Editing a nanobody against the molybdate/tungstate import protein WtpC

The target is the molybdate/tungstate import ATP-binding protein WtpC: MLRVENVTHRYQVGEVVVEALRDVNLEVRKSEFFTIIGPSGCGKSTLLNIIAGLIRPTAGRVFVNGTEVTRPLPGMMAYVFQQPLLLPWRTVLDNVAFGLEMMGVEKRERIKRAKEMLQLVGLQGFEKMYPSELSGGMQQRVSIARALAVNPSILLMDEPFGALDEQTRLQLGIELTKIWMLTKKTIVFVTHSLSEAALLSDRIAVMCARPGRVIDVLEVDADRPRDPESPEVQRVRSRLWDLLRNAAKVTA

The starting nanobody, numbered sequentially along its chain: QVQLVESGGGLVQAGGSLRLSCAASGSSISDAIMGWYRQAPGKQRELVATILSLGTAFYADSVKGRFTISRDNAKNTVYLQMNSLKPEDTAVYYCRHDRMSPQGSTYYWGQGTQVTVSS

The predicted pose of the binder on its target:
């Protein structure tokens, strides 16, 4: 489905050249929940933006279904940001339908799809509300529904729960598992949370920083739905902890 | 309290077709997410297809292009049309009813219907 091939990326920050990513190689399978985890500043968001075609890498290539990504590919990917970025003058329903509207989908069909995506994220009945009337967690559910409404081949999620309190993060993680189980969307999920990675993922790419690079890819064999407190999930968390701690001890 | 009764299973030769039905009682399916799952001997139950309240469907890759899920809300029934059947499709097929809300989700399983595909 997705192939990241020898991706390197450098930024100029003042007089300093920063190597954000070095020789990153990843493969994401169809219908896979794939997570990228690493410390702050390891280039996770840069990598996700390169995958999305929002940034052209200094070297290397990205392919989706065999097509090289050199710019955003309309209808191929949808992006869920840490901030929901809802249009405050539009209803919940109209926010979810926004992408379909821009693609020229007729009103009856886009409203039907938007209602169904709201059902999927547990917001059936909230169609006429405005973003200001929603909790942060509910706003993020709307953002997820909006991304799903355009029926992307790959759903990209950049720390989508990072602005939320611990209880809400856990609840949305459990709900995201249910959404994935019902739809089997290919997901690339970026987080710094060991708990989210262990709860949600089929496979987890562990990155270290300076420069950002992949140090291991861990497979998660625990069946869904998962209990955050189960021995299986806790074992994955412990393994991730060990990998990240050992990576930090081996500084470049 | 939702009850789900599957029917339409049986023995069929490879390449053949079957149509499964899931009749719901105790609650309308019109606001529900409906689905079909299957469990082969010694394997875990896996998703086959999901259908949302207004007809949008999702399929497992292993059945895409061969199976079609549909719903008839007036008859409170969900269907799975299975074409080009393969021996690896042999399993007990279960109907599932999901309702999602901000407070959480509720779900119900049917009893299952056996599908056996002979080579």
């Amino acid at each position: 489905m997705l192939r990241v091939e020898n991706v390197t990326h450098r930024y100029q920050v003042g007089e300093v050249v920063v190597e954000a990513l070095r020789d990153v190689n990843l493969e994401v399978r169809k219908s896979e929940f794939f997570t990228i985890i690493g410390p702050s500043g390891c280039g996770k968001s840069t990598l996700l933006n390169i995958i999305a075609g929002l940034i052209r890498p200094t070297a290397g290539r990205v392919f989706v279904n065999g097509t090289e990504v050199t710019r955003p590919l309309p209808g191929m990917m949808a992006y869920v940001f840490q901030q929901p970025l809802l249009l405050p003058w539009r209803t919940v329903l109209d926010n979810v339908a926004f992408g379909l509207e821009m693609m020229g989908v007729e009103k009856r069909e886009r409203i039907k799809r938007a209602k169904e995506m709201l059902q999927l994220v547990g917001l059936q009945g909230f169609e006429k509300m405005y973003p200001s009337e929603l909790s942060g967690g509910m706003q993020q559910r709307v953002s997820i529904a909006r991304a799903l409404a355009v029926n992307p081949s790959i759903l990209l999620m950049d720390e989508p729960f990072g602005a939320l309190d611990e209880q809400t993060r856990l609840q949305l993680g459990i709900e995201l598992t249910k959404i994935w189980m019902l739809t089997k969307k290919t997901i690339v999920f970026v987080t710094h949370s060991l708990s989210e990675a262990a709860l949600l993922s089929d496979r987890i790419a562990v990155m270290c920083a300076r420069p950002g690079r992949v140090i291991d890819v861990l497979e998660v064999d625990a069946d869904r739905p998962r209990d955050p407190e189960s021995p299986e999930v806790q074992r994955v968390r412990s393994r991730l902890w060990d990998l990240l701690r050992n990576a930090a001890k081996v500084t470049a | 309290q939702v009850q789900l009764v599957e029917s339409g299973g049986g023995l069929v030769q490879a390449g053949g077709s079957l149509r499964l039905s899931c009749a719901a009682s105790g609650s309308s399916i019109s606001d529900a997410i409906m689905g079909w799952y299957r469990q082969a001997p010694g394997k875990q139950r896996e998703l086959v297809a999901t259908i949302l309240s207004l007809g949008t469907a999702f399929y497992a890759d292993s059945v895409k292009g061969r199976f079609t899920i549909s719903r008839d809300n007036a008859k409170n029934t969900v269907y799975l049309q299975m074409n080009s059947l393969k021996p690896e499709d042999t399993a007990v097929y279960y109907c599932r009813h999901d309702r999602m809300s901000p407070q959480g989700s509720t779900y119900y399983w049917g009893q299952g219907t056996q599908v056996t595909v002979s080579s």

Nothing here was measured; every structure and outcome is a computed prediction.

The first design changes the binder's Ser53 to His and Thr56 to Arg, both in CDR2. Ser53 hydrogen-bonds to target Gln119 and Thr56 to target Glu116, each through backbone and side chain. Predicted engagement with the target fades sharply. The nanobody adopts a different pose, with His53 making no steady contact and Arg56 forming a salt bridge to target Glu133. One or both larger side chains may not fit the original site. The starting sequence remains the reference, the best design so far.

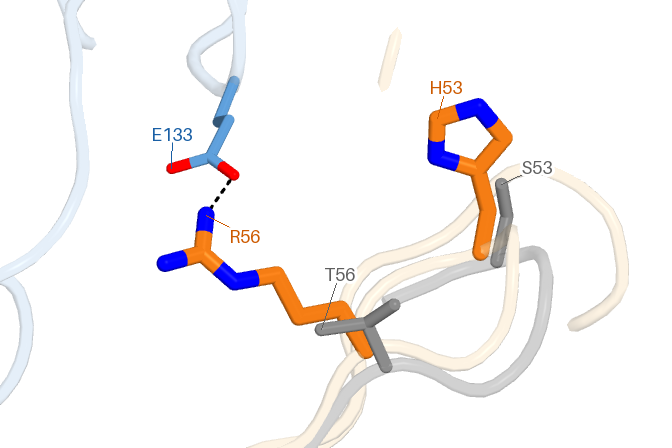
Ser53 to His and Thr56 to Arg near target Glu133, with the old binder laid onto the new pose, old side chains gray, new ones orange and target residues blue. The close-ups each come from a single predicted structure, whose polar contacts are dashed; only those that persist from model to model count as bonds in the text.

The next design changes Ser53 to Lys, replacing the hydroxyl that bonds to target Gln119. Per the model, this probably enhances recognition of the target. Lys53 keeps the backbone bond, lies against target Gln119 and Gln124, and hydrogen-bonds to Gln124. In CDR1, binder Asp31 and Ala32 gain backbone bonds to the same pair, though binder Leu47 and Met100 lose some packing. Lysine's long, flexible chain probably reaches a polar partner that serine cannot. This design becomes the reference.

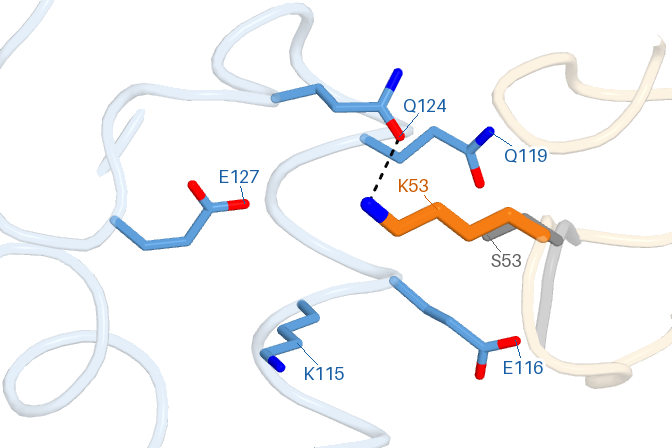
Ser53 to Lys among target Lys115, Glu116, Gln119, Gln124 and Glu127.

In CDR3, binder Ser101 only grazes target Gly122 and Arg141. With Ser101 to Thr, predicted affinity holds about steady. Threonine makes the same faint contact, so its extra methyl group seems to matter little. The edit is not kept.

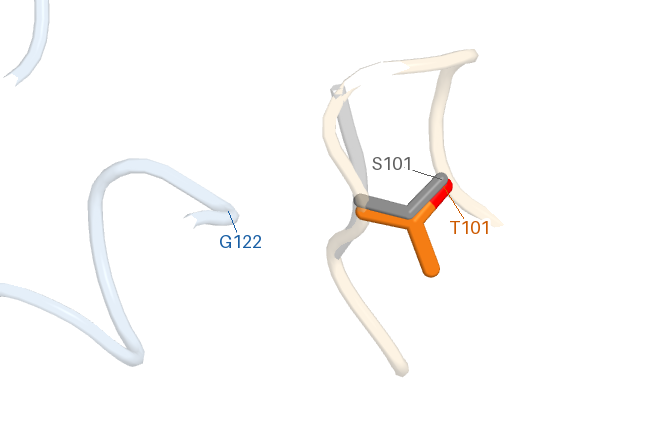
Ser101 to Thr beside target Gly122.

Binder Leu52 rests against target Glu116, and the following design changes Leu52 to Ile. The predicted verdict is a greatly impaired binder. The model cannot place it reliably, so there are no new contacts to read. Isoleucine is leucine's isomer but branches closer to the backbone, which suggests that shape matters here beyond hydrophobicity. The reference stands.

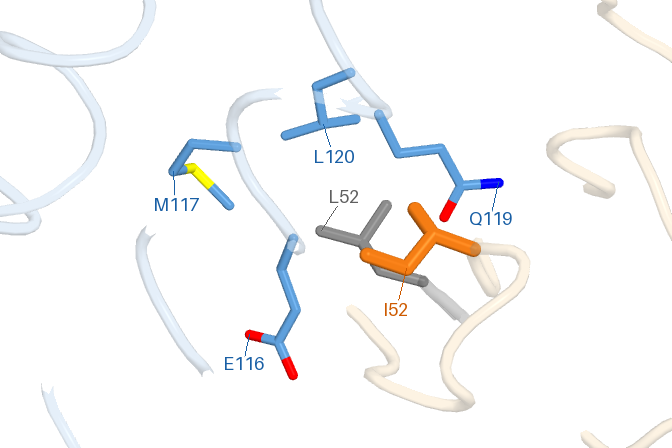
Leu52 to Ile with target Glu116, Met117, Gln119 and Leu120.

Ala32 to Asn, Gly55 to Lys, Ser101 to Leu and Pro102 to Ser come together. The backbones of Ala32 and Gly55 bond to target Gln119 and Glu116 respectively, and Ser101 is peripheral. Pro102 sits against target Phe126, with backbone bonds to target Arg141 and Gln171. Engagement likely fades a great deal in the model. Asn32 loses the Gln119 bond, and Ser102 trades the Gln171 bond for one to target Gly122, while Lys55 and Leu101 behave much as before. The lost bonds may contribute, but no edit can be singled out and none is kept.

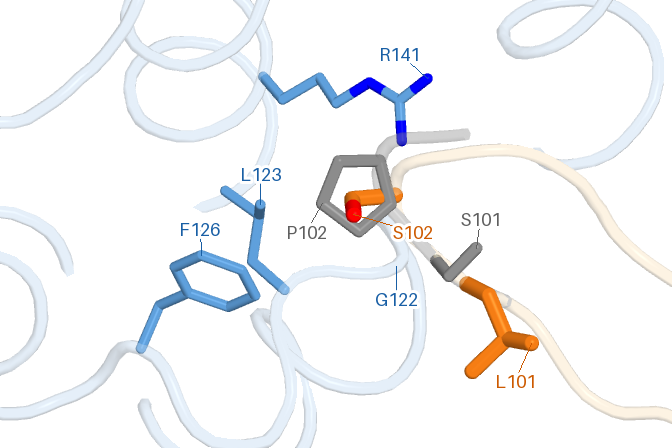
Pro102 to Ser and Ser101 to Leu near target Gly122, Leu123, Phe126 and Arg141.

Next come Leu52 to Pro, Thr56 to Ile, Asp98 to Glu and Ser105 to Gly. Leu52 and Thr56 both meet target Glu116, Asp98 has no lasting contact, and Ser105 hydrogen-bonds to target Lys178. Per the model, recognition is probably severely impaired, and no dependable pose emerges. The edits remove hydrogen-bonding hydroxyls and put a rigid proline into CDR2, any of which could be costly. The reference is unchanged.

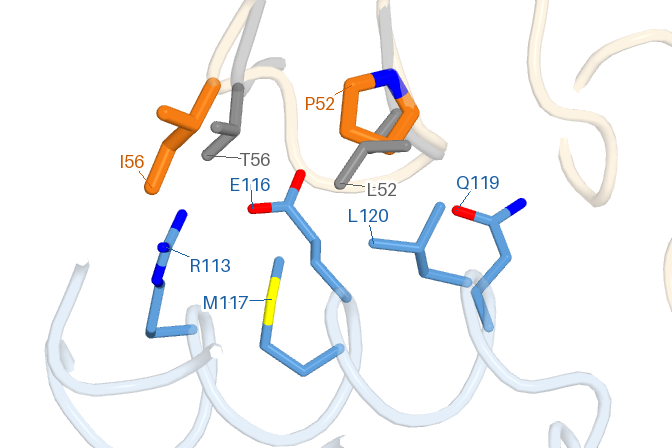
Thr56 to Ile and Leu52 to Pro, laid onto the reference pose near target Arg113, Glu116, Met117, Gln119 and Leu120.

Another design combines Ala32 to Ser, Leu54 to Ser, Ser101 to Gly and Gln103 to Arg. Leu54 lies across target Lys112 and Glu116, and Ser101 is at the margin. The backbones of Ala32 and Gln103 bond to target Gln119 and Gln171 respectively. Predicted affinity declines steeply. Ser54 bonds to Glu116 but no longer covers Lys112, Ser32 loses its bond, and binder Asp31 and Lys53 lose their bonds to target Gln124. Arg103 keeps its backbone bond and Gly101 gains one to target Arg141, which apparently cannot offset the looser hold of CDR1 and CDR2. The edits are dropped.

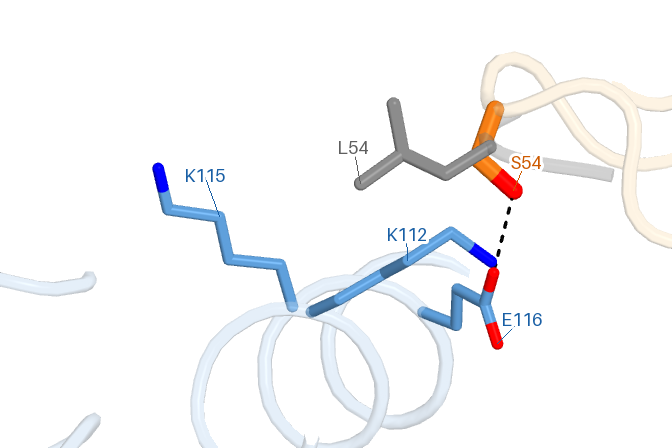
Leu54 to Ser beside target Lys112, Lys115 and Glu116.

Ile33 to Ser, Leu52 to Trp, Leu54 to Gln and Pro102 to Leu all alter packing residues. Ile33 nestles against target Gln119, Leu120 and Leu182, Leu52 and Leu54 share target Glu116, and Pro102 meets target Phe126. The model's verdict is a much weaker binder, with no trustworthy pose. Lost nonpolar surface at 33 and 54 or crowding by Trp52 could each be responsible. Nothing carries forward.

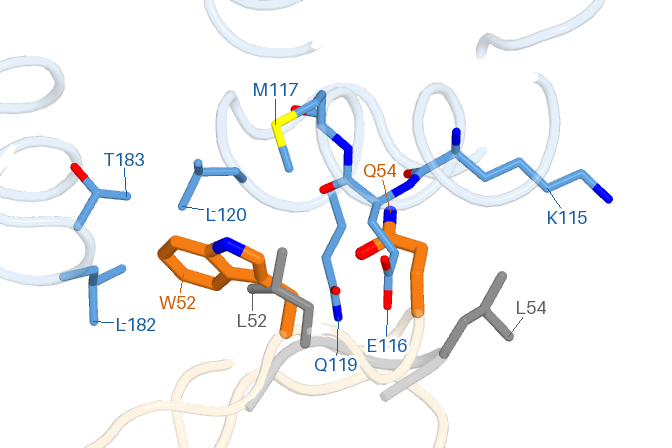
Leu52 to Trp and Leu54 to Gln, laid onto the reference pose near target Lys115, Glu116, Gln119, Leu120 and Leu182.

Ile33 to Ser is then joined by Gly55 to Ala, Thr56 to Ile and Gly104 to Gln. Besides Ile33's packing, this involves the bonds from Gly55 and Thr56 to target Glu116, and Gly104's light touch on target Gln171 and Glu175. Predicted engagement falls away sharply, and the pose is again uncertain. Serine would cover less of the target's leucines, and isoleucine has no hydroxyl to offer Glu116, though the causes cannot be separated. The reference stays.

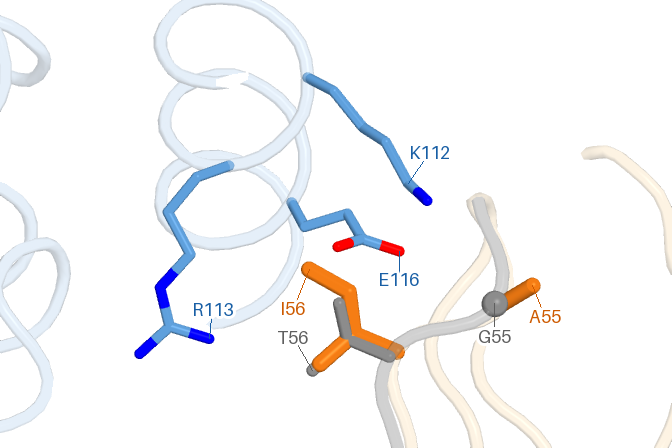
Thr56 to Ile and Gly55 to Ala, laid onto the reference pose near target Lys112, Arg113 and Glu116.

The next design changes Leu54 to Tyr and Phe58 to Tyr. Leu54 covers target Lys112 and Glu116, while Phe58 leans on target Thr183. Per the model, the pair probably enhances recognition. Tyr54 keeps the backbone bond to Glu116 and extends its packing to target Lys115, and Tyr58 stays on Thr183, although binder Lys53 loses its packing on target Gln124. A broad ring may suit the nonpolar stems of the target's lysines, but either edit could supply the gain. Both enter the reference.

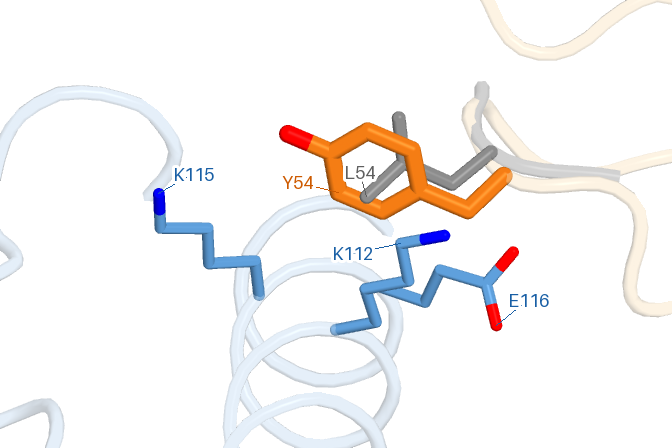
Leu54 to Tyr against target Lys112, Lys115 and Glu116.

Leu52 to Phe and Tyr58 to Ser alter the residues resting on target Glu116 and Thr183 respectively. Predicted affinity declines greatly. Phe52 also reaches target Met117, but Ser58 loses touch with the target, and CDR1 gives up backbone bonds to target Gln119 and Gln124. Added bulk at 52, lost bulk at 58, or both may shift how the nanobody sits. Neither edit is retained.

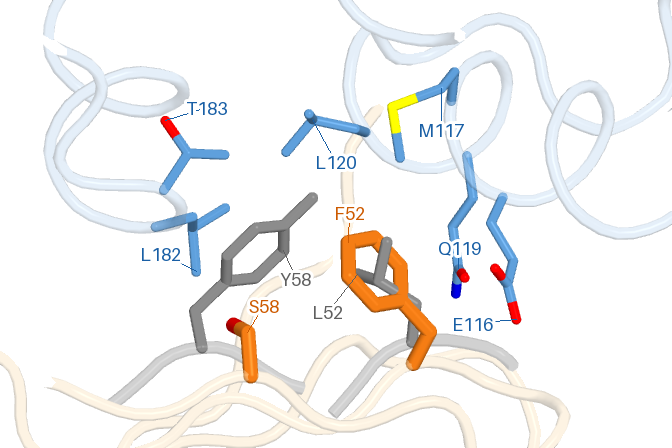
Leu52 to Phe and Tyr58 to Ser near target Glu116, Met117, Leu120, Leu182 and Thr183.

Ser101 to Thr is now tried on the current reference, where the serine still brushes target Gly122 and Arg141. The predicted verdict is a roughly equivalent binder. The contact stays marginal, consistent with a position that accepts either small hydroxyl side chain. The reference keeps serine.

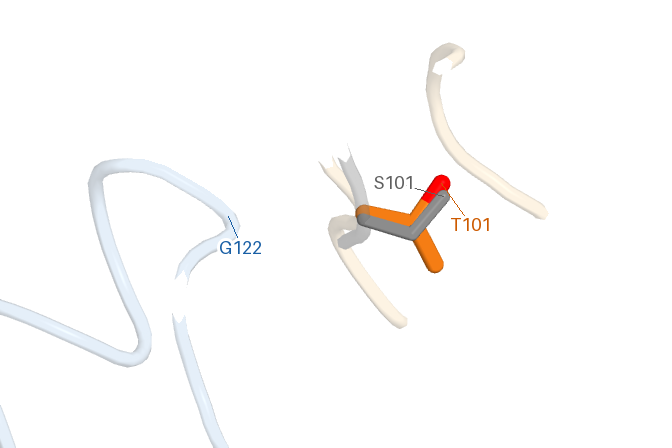
Ser101 to Thr next to target Gly122.

A further design makes Lys53 to Ser, Tyr54 to Leu, Ala57 to Thr and Ser101 to Gly. Lys53 engages target Gln119 and Gln124, Tyr54 covers target Lys112, Lys115 and Glu116, and the other two touch little or nothing. Modelled engagement likely fades markedly. Leu54 covers the same residues as tyrosine, and Thr57 and Gly101 add nothing, but Ser53 cannot reach Gln124 and binder Ala32 loses its Gln119 bond. Given the earlier gain from Lys53 alone, its removal is a plausible contributor. These edits are set aside.

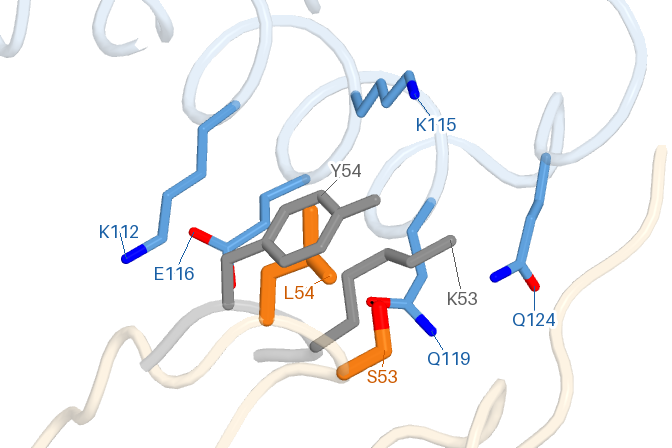
Tyr54 to Leu and Lys53 to Ser with target Lys112, Lys115, Glu116, Gln119 and Gln124.

Ile33 to Ser, Thr50 to Lys, Lys53 to Tyr and Met100 to Trp follow. Ile33 contacts target Gln119 and Leu120, Thr50 target Leu182, Lys53 target Gln119 and Gln124, and Met100 target Lys178. Per the model, recognition is probably badly impaired, and no pose is convincing. A charge beside Leu182 and bulky rings at occupied positions could all disturb the fit. The reference holds.

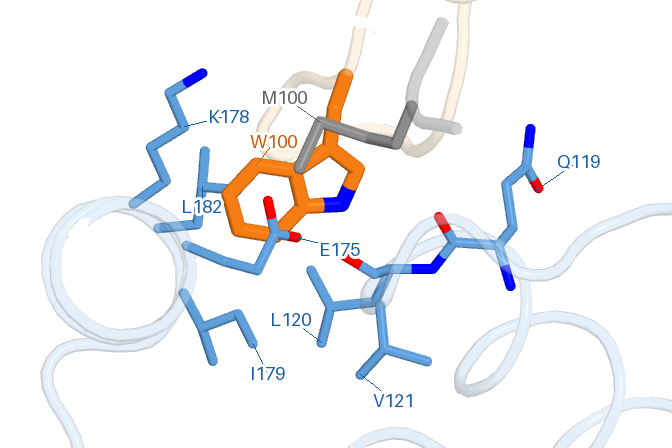
Met100 to Trp among target Gln119, Leu120, Glu175, Lys178, Ile179 and Leu182.

The next combination is Tyr54 to Leu, Asp98 to Val, Ser101 to Thr and Tyr107 to Gly. Tyr54 spans target Lys112, Lys115 and Glu116, Ser101 skims the surface, and Asp98 and Tyr107 make no steady contact. Predicted affinity improves. Val98 now packs against target Leu182, and Leu54 keeps tyrosine's partners while adding a backbone bond to Lys112. Thr101 remains marginal and Gly107 touches nothing. In the framework, binder Tyr37 bonds to the backbone of target Met181, and binder Leu47 shifts from Leu182 to target Thr183. Replacing a charge with a nonpolar group beside Leu182 is an attractive explanation, but it is never tested alone. All four edits enter the reference.

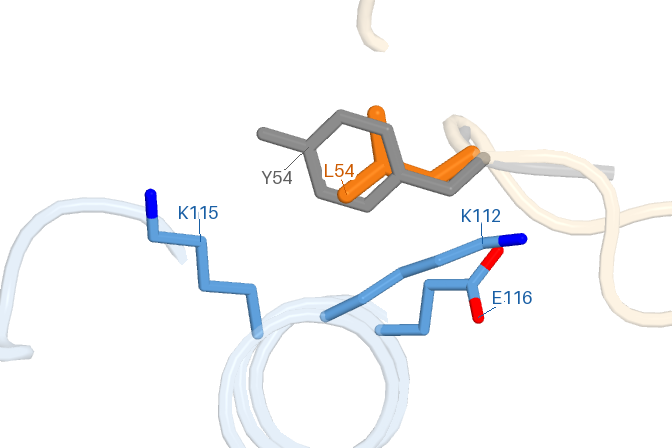
Tyr54 to Leu against target Lys112, Lys115 and Glu116.

Tyr58 to Leu replaces the ring that rests on target Thr183. The predicted verdict is an impaired binder. Leu58 still touches Thr183, but binder Asp31 loses its bond to target Gln124 and binder Lys53 its packing on target Lys115. A flat ring may brace the pose better, although the local contacts do not explain these distant losses. Tyr58 stays.

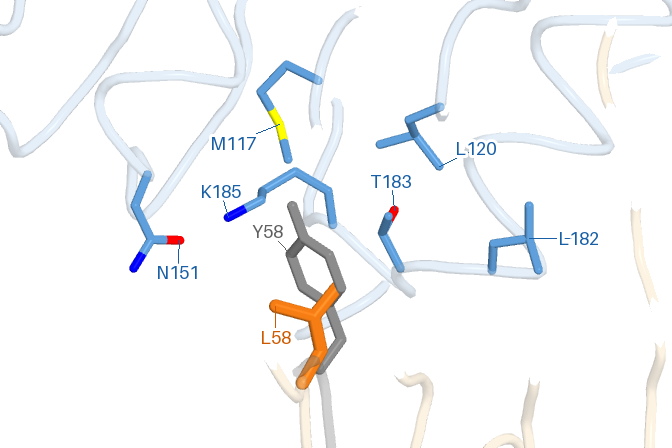
Tyr58 to Leu near target Met117, Leu120, Asn151, Leu182, Thr183 and Lys185.

The best design overall carries Ser53 to Lys, Phe58 to Tyr, Asp98 to Val, Ser101 to Thr and Tyr107 to Gly. It has a confidently modelled interface and is predicted to bind far better than the start.

Its sequence is: QVQLVESGGGLVQAGGSLRLSCAASGSSISDAIMGWYRQAPGKQRELVATILKLGTAYYADSVKGRFTISRDNAKNTVYLQMNSLKPEDTAVYYCRHVRMTPQGSTGYWGQGTQVTVSS

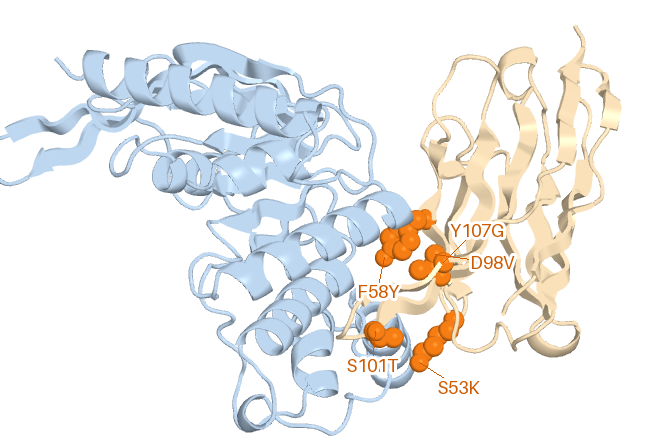
The final complex, with the target pale blue, the binder pale orange and the side chains that differ from the start as orange spheres.

Against WtpC, the predictions favor a close fit of CDR2 to the target helix bearing Lys112, Lys115, Glu116 and Gln119. On the binder, that means leucine at 52, a long lysine at 53 reaching target Gln124, leucine or tyrosine at 54, and Gly55 and Thr56 bonding to Glu116. CDR1 adds backbone bonds to Gln119 and Gln124. Around target Leu120, Leu182 and Thr183, they favor uncharged packing from binder Ile33, Thr50 and Val98, with an aromatic ring at 58. In CDR3, Pro102 meets target Phe126, Met100 and Ser105 meet target Lys178, and position 101 accepts serine or threonine.

The predictions argue most directly against isoleucine at 52, leucine at 58 and a return to serine at 53. They also disfavor shrinking Ile33, replacing Ala32 or Thr56, and putting small or polar residues such as serine and glutamine at 54, though that evidence comes only from combined edits.